Designing a minibinder for a DUF934 domain-containing protein

The surface covered by the binder is a mostly helical patch, bordered by loops, on a DUF934 domain-containing protein from Gammaproteobacteria. It mixes nonpolar and polar side chains with several arginines. All structures here are computer models, and the outcomes are predicted from them rather than measured.

Target sequence: MQLIKDKQVTQDNWAYIVDETPLKADYIIVSLVRWQQEREQLSKVKHLGLRLESDVELDEIASDLSHFQLIELYIPVFTDGRAFTHARLLRSRYGYTGDIRASGDFMRDQVFYLNRVGVSSFELNDQDNAQQVIQSMSDFSVDSQESVA

Starting binder, 92 residues: SEPFERLKSLLKAIKYAVEKFDPEDSDIVYSYYSSQVSDSLSLVKSLSKEEREEVIEIIDRVLEKLKKAGPSKSREVLIERLEEMKKYLEKS

The predicted pose of the binder on its target:
């Protein structure tokens, strides 16, 4: 797994903690279910992330967003486009300033658009060329630049 | 069929975006979906008559919601792309 953050290949210090696994001290990402069950304990973690499934209702977690330094938007299949809407809402409606991470099944050509809607880091598989993906986010496109902006 | 399910997923995602956004917040997301509708036009040829009729009905519902949303350049482009797809569906 490769991580791109802020258009640079970056070492990933975060770990997603599956629901049955004991909590680690810091730099952990938890499920929404686990956050709801262990809110008081998790609120003490200095670097806490939240993994959201594509069917999340953001209104239900909006008041909790300040607890998280990272929101992971998990994309179960590349045709599920709801992460685009969620990323935009997090930035525009809810004013979220932390890292928004895309993970799961997304295509390399979606990265440009995910970044423009507010995604700031990307989990790539080992088969992807991270430098080509970074370049694609910076490539000039007259129509795409004007349309997206 | 797989083309049918992919078109339904795309249209469902567009409907979701229209339901969630104010027009001013939507321009980037609508621009993405406009490109996806254009890229998906080739899938129309693989649909049965019954599948085409169902996709047309879904497009009409999405268009109705889009036209009620406040005006924006990205909304107009998305409407145009959806109407183009509908025309392709109706011809074949």

The binder's first helix lies along target T79 to H86, a short loop crosses target L89, and the second helix runs past target R88, F84 and Y113. Each round mutates the best design so far and is compared with it. Mutations are always in the binder, and target residues are marked as such.

Q: What does D25E, in the second helix, do to the starting design?

A: Predicted binding is improved. D25 makes a backbone hydrogen bond with target R88, whereas the longer E25 forms a salt bridge with target R93. Opposite charges suit each other, though that alone does not prove the bridge causes the gain. D25E is carried forward.

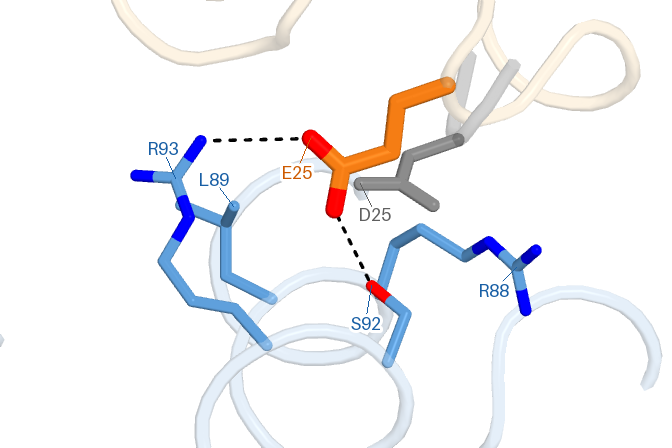
D25E near target R88, S92 and R93, with the old side chain gray, the new one orange and target residues blue. These views use one predicted model apiece and draw its polar contacts as dashes; the discussion ignores those that don't recur across predictions.

Q: What happens with S9N in the first helix and L89A in the binder's fourth?

A: The modelled interaction gets weaker. Position 9 rests against target T79 either way, and binder position 89 has no lasting target contact. The contacts do not explain the loss, and neither mutation is kept.

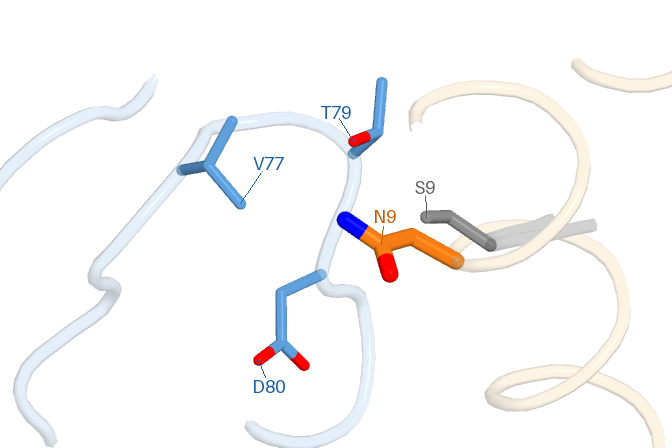
S9N beside target T79 and D80.

Q: How do I28Y and Y32W fare together in the second helix?

A: The modelled interface deteriorates sharply. I28 touches target Y113 and R116; Y28 adds a hydrogen bond to that arginine but leaves the tyrosine. W32 still meets target F84 and Y113, yet lacks the hydrogen bond from Y32 to target Q110. The added bulk may fit poorly, and both mutations are dropped.

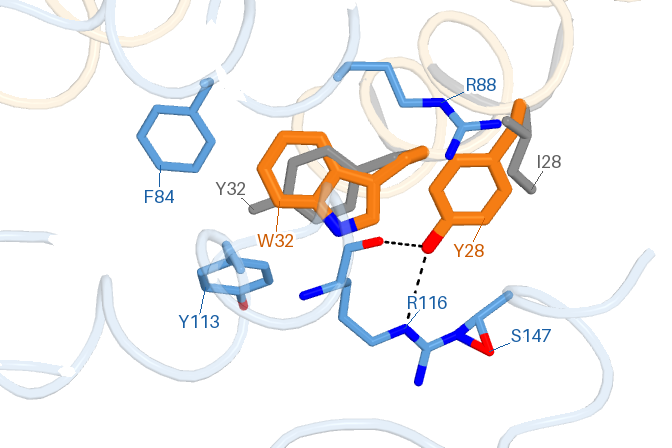
I28Y and Y32W near target F84, Y113 and R116, with the old binder laid onto the new pose.

Q: What about F21L in the loop, with S31M in the second helix?

A: The modelled interaction gets much stronger. Like phenylalanine, L21 nestles against target T85, R88 and L89, while position 31 stays off the interface. Binder I28 also gains contact with target V117. Leucine may fit more comfortably than a rigid ring, but this round cannot divide the credit. Both mutations are kept.

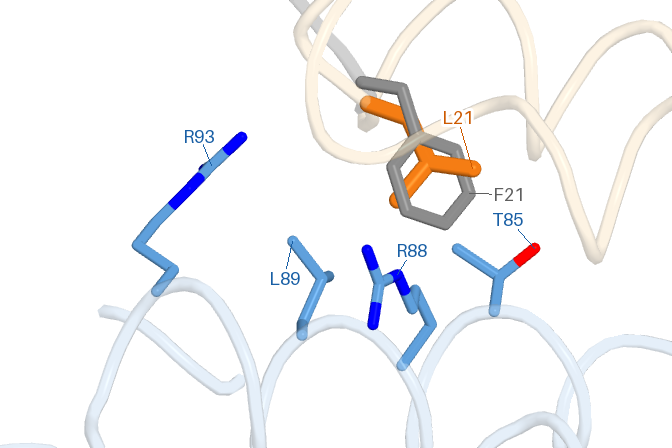
F21L among target T85, R88, L89 and R93.

Q: How does the design respond to A17G in the first helix and L21H in the loop?

A: Predicted binding is greatly reduced. Position 17 only grazes target T85 in either form, and H21 keeps leucine's neighbors. However, the salt bridge from binder D22 to target R93 disappears, as does a hydrogen bond from E25 to target S92. Histidine may be too polar here, and glycine may loosen the helix. L21 and A17 stay.

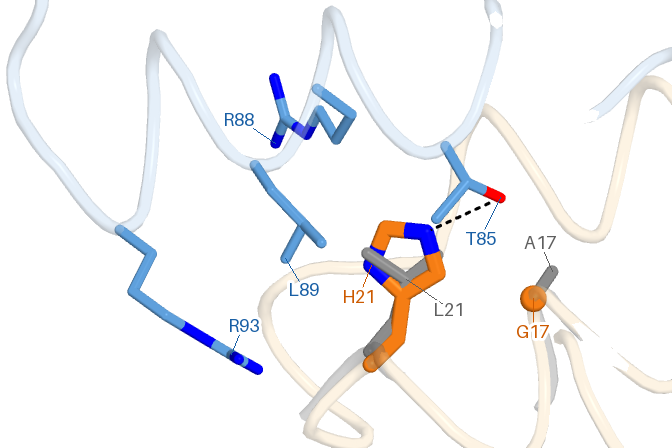
L21H and A17G near target T85, R88 and L89.

Q: What is the effect of D22Y in the loop?

A: It is predicted to be tolerated, with no real gain. The salt bridge to target R93 gives way to a tyrosine lying against that arginine. Aromatic rings pair well with arginine, which may offset the lost attraction. The best design so far keeps D22.

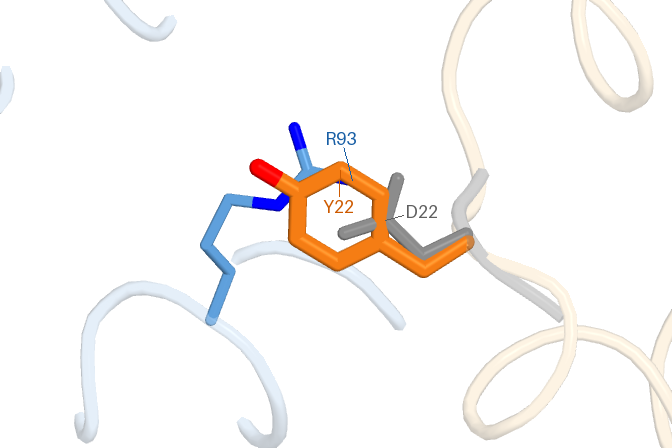
D22Y beside target R93.

Q: What does Y33T do in the second helix?

A: Predicted binding is essentially unchanged. Y33 hydrogen bonds to the backbone of target G81, while the shorter T33 makes no consistent target contact. That bond seems dispensable, or perhaps new contacts, such as binder V29 with target F84, compensate. Y33 is retained.

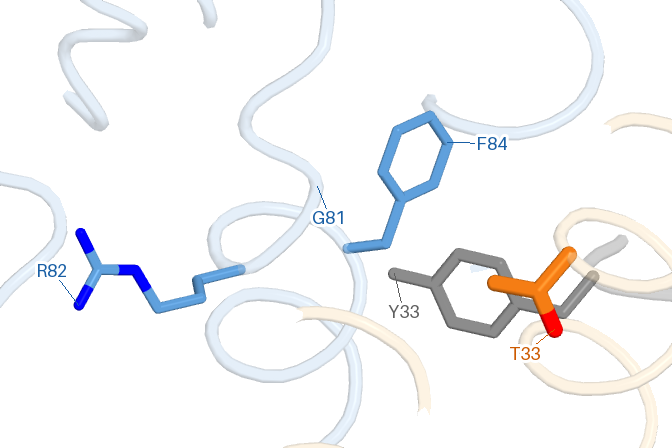
Y33T near target G81, R82 and F84.

Q: How do Y16W and K20L play out in the first helix?

A: The pair is expected to hurt. Like tyrosine, W16 touches target R82 and T85 and hydrogen bonds to target H86, but it packs less against that histidine and reaches target D55. L20 gains contact with target L89 while giving up lysine's salt bridge to target E57. The lost charge pair is a plausible cause, though tryptophan may contribute. Neither is adopted.

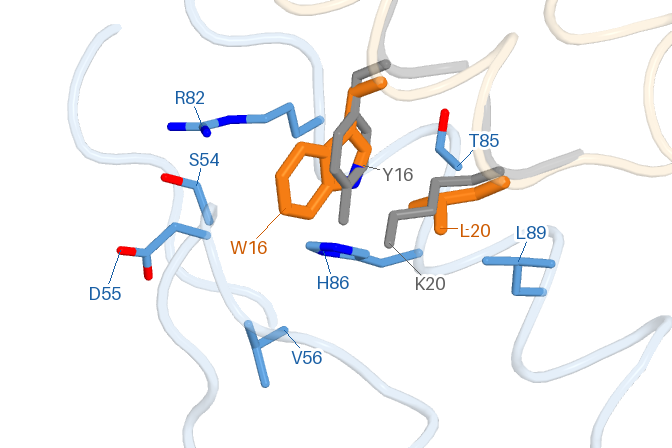
Y16W and K20L near target D55, R82, T85, H86 and L89.

Q: What follows from A13N in the first helix and V29Y in the second?

A: The modelled interface deteriorates badly. A13 sits against target G81, and N13 adds hydrogen bonds to the backbone there and at target T79. V29 touches target R88, while Y29 extends to target F84, T85 and V117. Meanwhile binder I28 loses target V117, and Y33 loses its hydrogen bond. The larger side chains may displace their neighbors, so new contacts need not mean a better fit. Both are discarded.

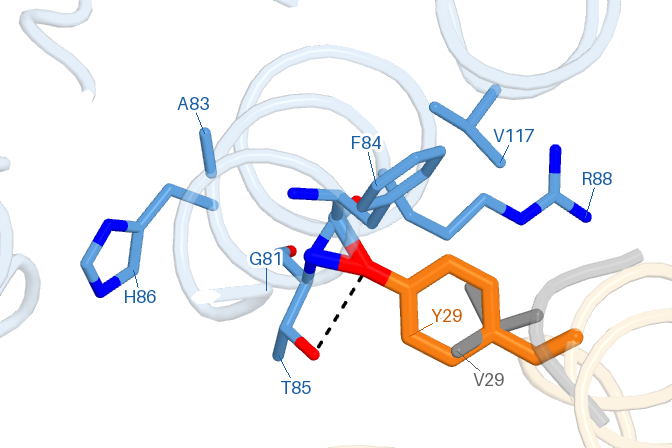
V29Y among target F84, T85, R88 and V117.

Q: And K20L combined with V29F?

A: This is predicted to be very damaging. L20 again forfeits the salt bridge to target E57. F29 spreads over much the same surface as tyrosine did, and binder I28 again loses target V117. The repetition suggests that a ring crowds position 29, although neither ring is tested alone. K20 and V29 remain.

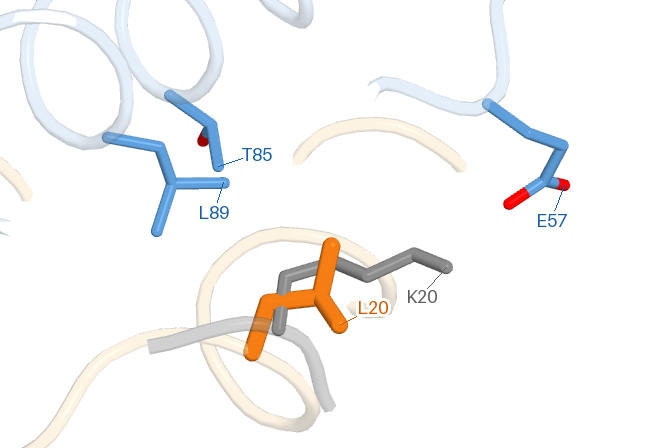
K20L near target E57, T85 and L89.

Q: What does the loop mutation L21A do by itself?

A: The modelled interaction gets far weaker. Leucine fills the space by target T85, R88 and L89, whereas alanine only skims the surface. Binder K20 also loses target T85, and E25 its hydrogen bond to target S92. Leucine's nonpolar bulk appears to anchor the region, and it stays.

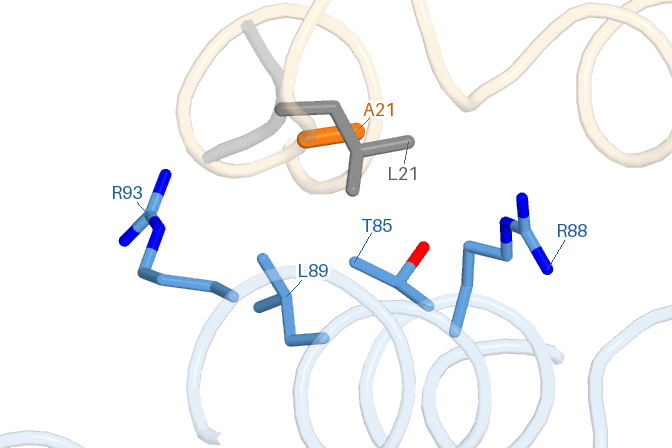
L21A near target T85, R88, L89 and R93.

Q: What if L21A comes with E24S in the second helix?

A: Again, predicted binding is greatly reduced. A21 loses leucine's close fit, and binder D22 loses its bridge to target R93. Position 24 only brushes target R88 in either form. L21A alone suffices for a large loss, so this says little about E24S. Neither is kept.

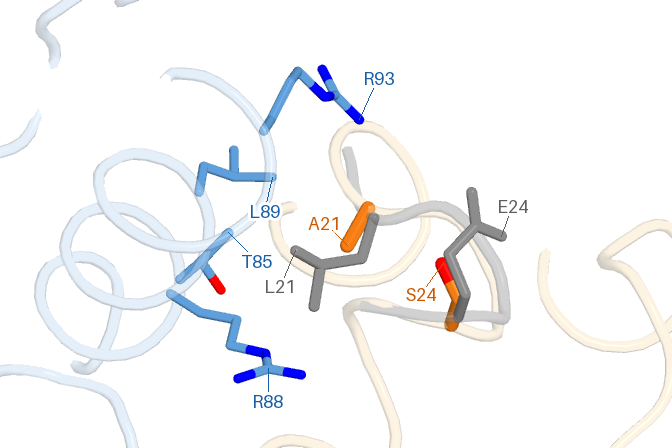
L21A and E24S near target T85, R88, L89 and R93.

Q: How does Y32E fare in the second helix?

A: It is predicted to be damaging. E32 still touches target Y113, but loses both the contact with target F84 and the hydrogen bond to target Q110. Tyrosine probably suits this spot by offering a ring to the aromatic neighbors and a hydroxyl to the glutamine. Y32 stays.

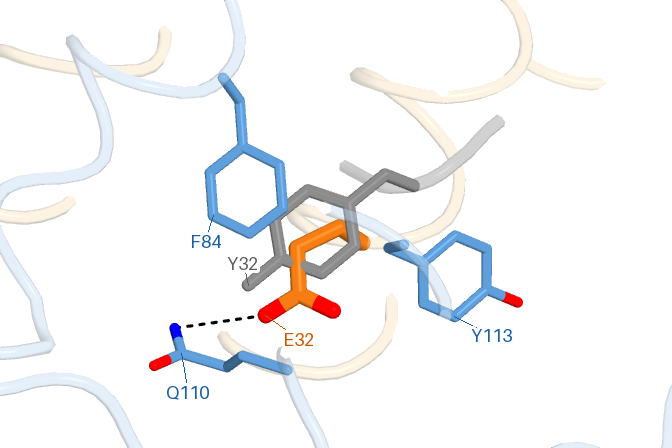
Y32E near target F84, Q110 and Y113.

Q: What comes of L21F and D22E, both in the loop?

A: The modelled interface deteriorates. F21 meets the same target residues as leucine, but E22 hardly reaches target R93, and binder E25 loses its bond to target S92. Since D22Y sheds the same salt bridge without harm, phenylalanine is the likelier cause, although it is not isolated. Both mutations are set aside.

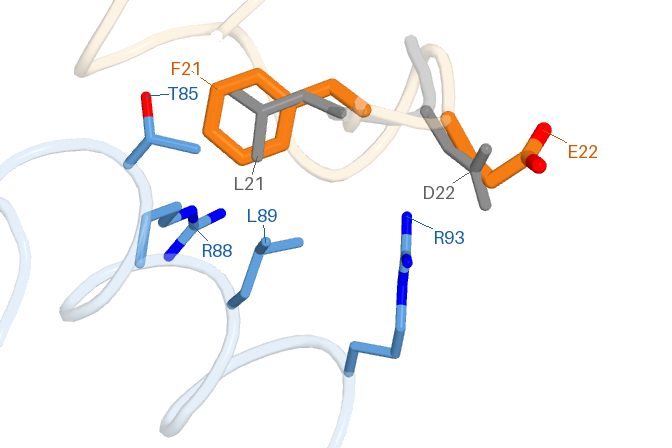
L21F and D22E near target T85, R88, L89 and R93.

Q: What does E25M do in the second helix?

A: Predicted binding stays about the same. Methionine keeps the backbone hydrogen bond with target R88 and lies against target R88, S92 and R93. It gives up glutamate's hydrogen bond to that serine and the salt bridge to target R93, so packing may stand in for polar contacts. E25 is retained.

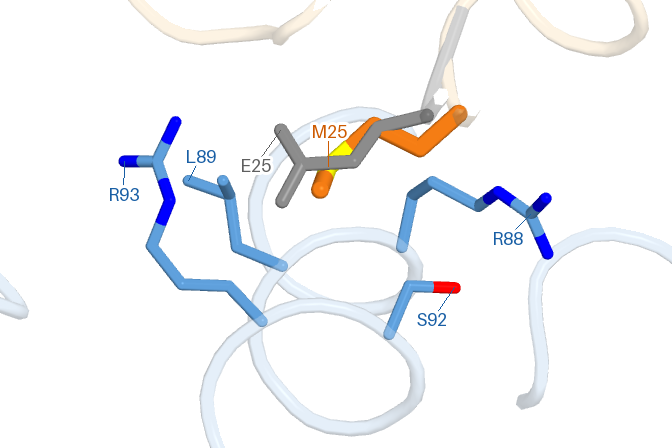
E25M among target R88, S92 and R93.

Q: What happens with L10V and A13S in the first helix?

A: The pair is expected to help. V10 touches target T79, where leucine has no regular contact. S13 stays against target G81, as alanine does, and adds a hydrogen bond to its backbone. Binder S9 also gains hydrogen bonds to target T79 and D80. Small side chains may let the helix settle against this edge, though neither mutation is tested separately. Both are carried forward.

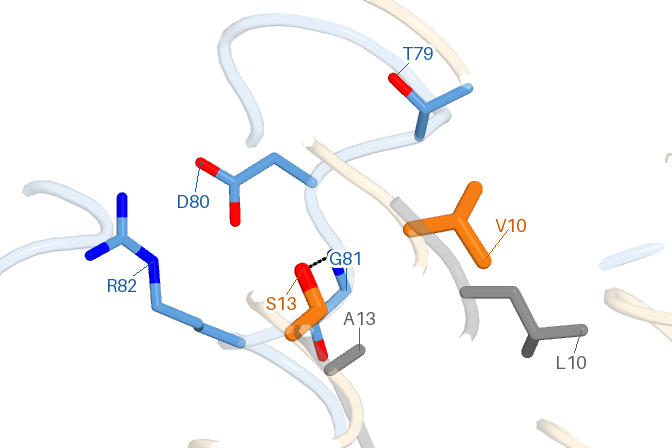
L10V and A13S beside target T79, D80 and G81.

Q: How does E25N fare in the second helix?

A: It is predicted to be tolerated, without advantage. N25 keeps the backbone hydrogen bond with target R88 and touches target S92, but loses the hydrogen bond to that serine and the bridge to target R93. With methionine also tolerated, the bridge seems optional, and the contacts leave the earlier gain over aspartate unexplained. E25 stays.

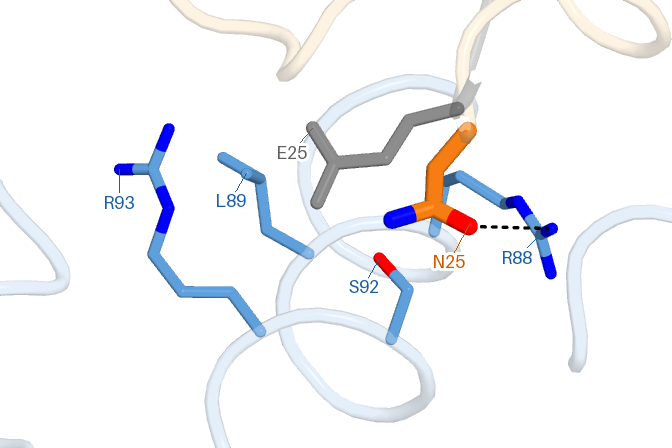
E25N near target R88, S92 and R93.

The best design overall carries L10V, A13S, F21L, D25E and S31M. Its interface is modelled with confidence, and its predicted binding is greatly improved over the start.

Final binder: SEPFERLKSVLKSIKYAVEKLDPEESDIVYMYYSSQVSDSLSLVKSLSKEEREEVIEIIDRVLEKLKKAGPSKSREVLIERLEEMKKYLEKS

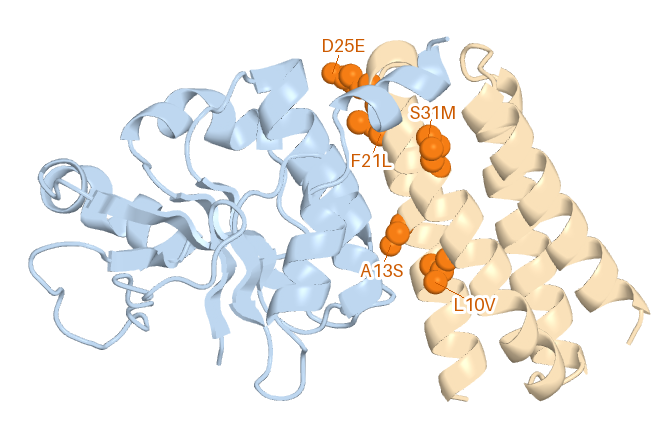
The whole final complex, with the target pale blue, the binder pale orange and side chains that differ from the start as orange spheres.

For this target, the predictions favor a medium-sized nonpolar side chain, leucine, at binder position 21 against target T85, R88 and L89, and tyrosine at 32 beside target F84, Q110 and Y113. On evidence from paired mutations, they also favor small residues (S9, V10, S13) along target T79 to G81, Y16 by target H86, K20 opposite target E57, and compact nonpolar residues at 28 and 29. Positions 22, 25 and 33 are more forgiving, although glutamate is preferred to aspartate at 25.

The predictions argue most directly against alanine at 21 and glutamate at 32. With less certainty, they discourage rings at 21, 28 and 29, tryptophan at 16 or 32, glycine at 17, leucine at 20, and asparagine at 9 or 13.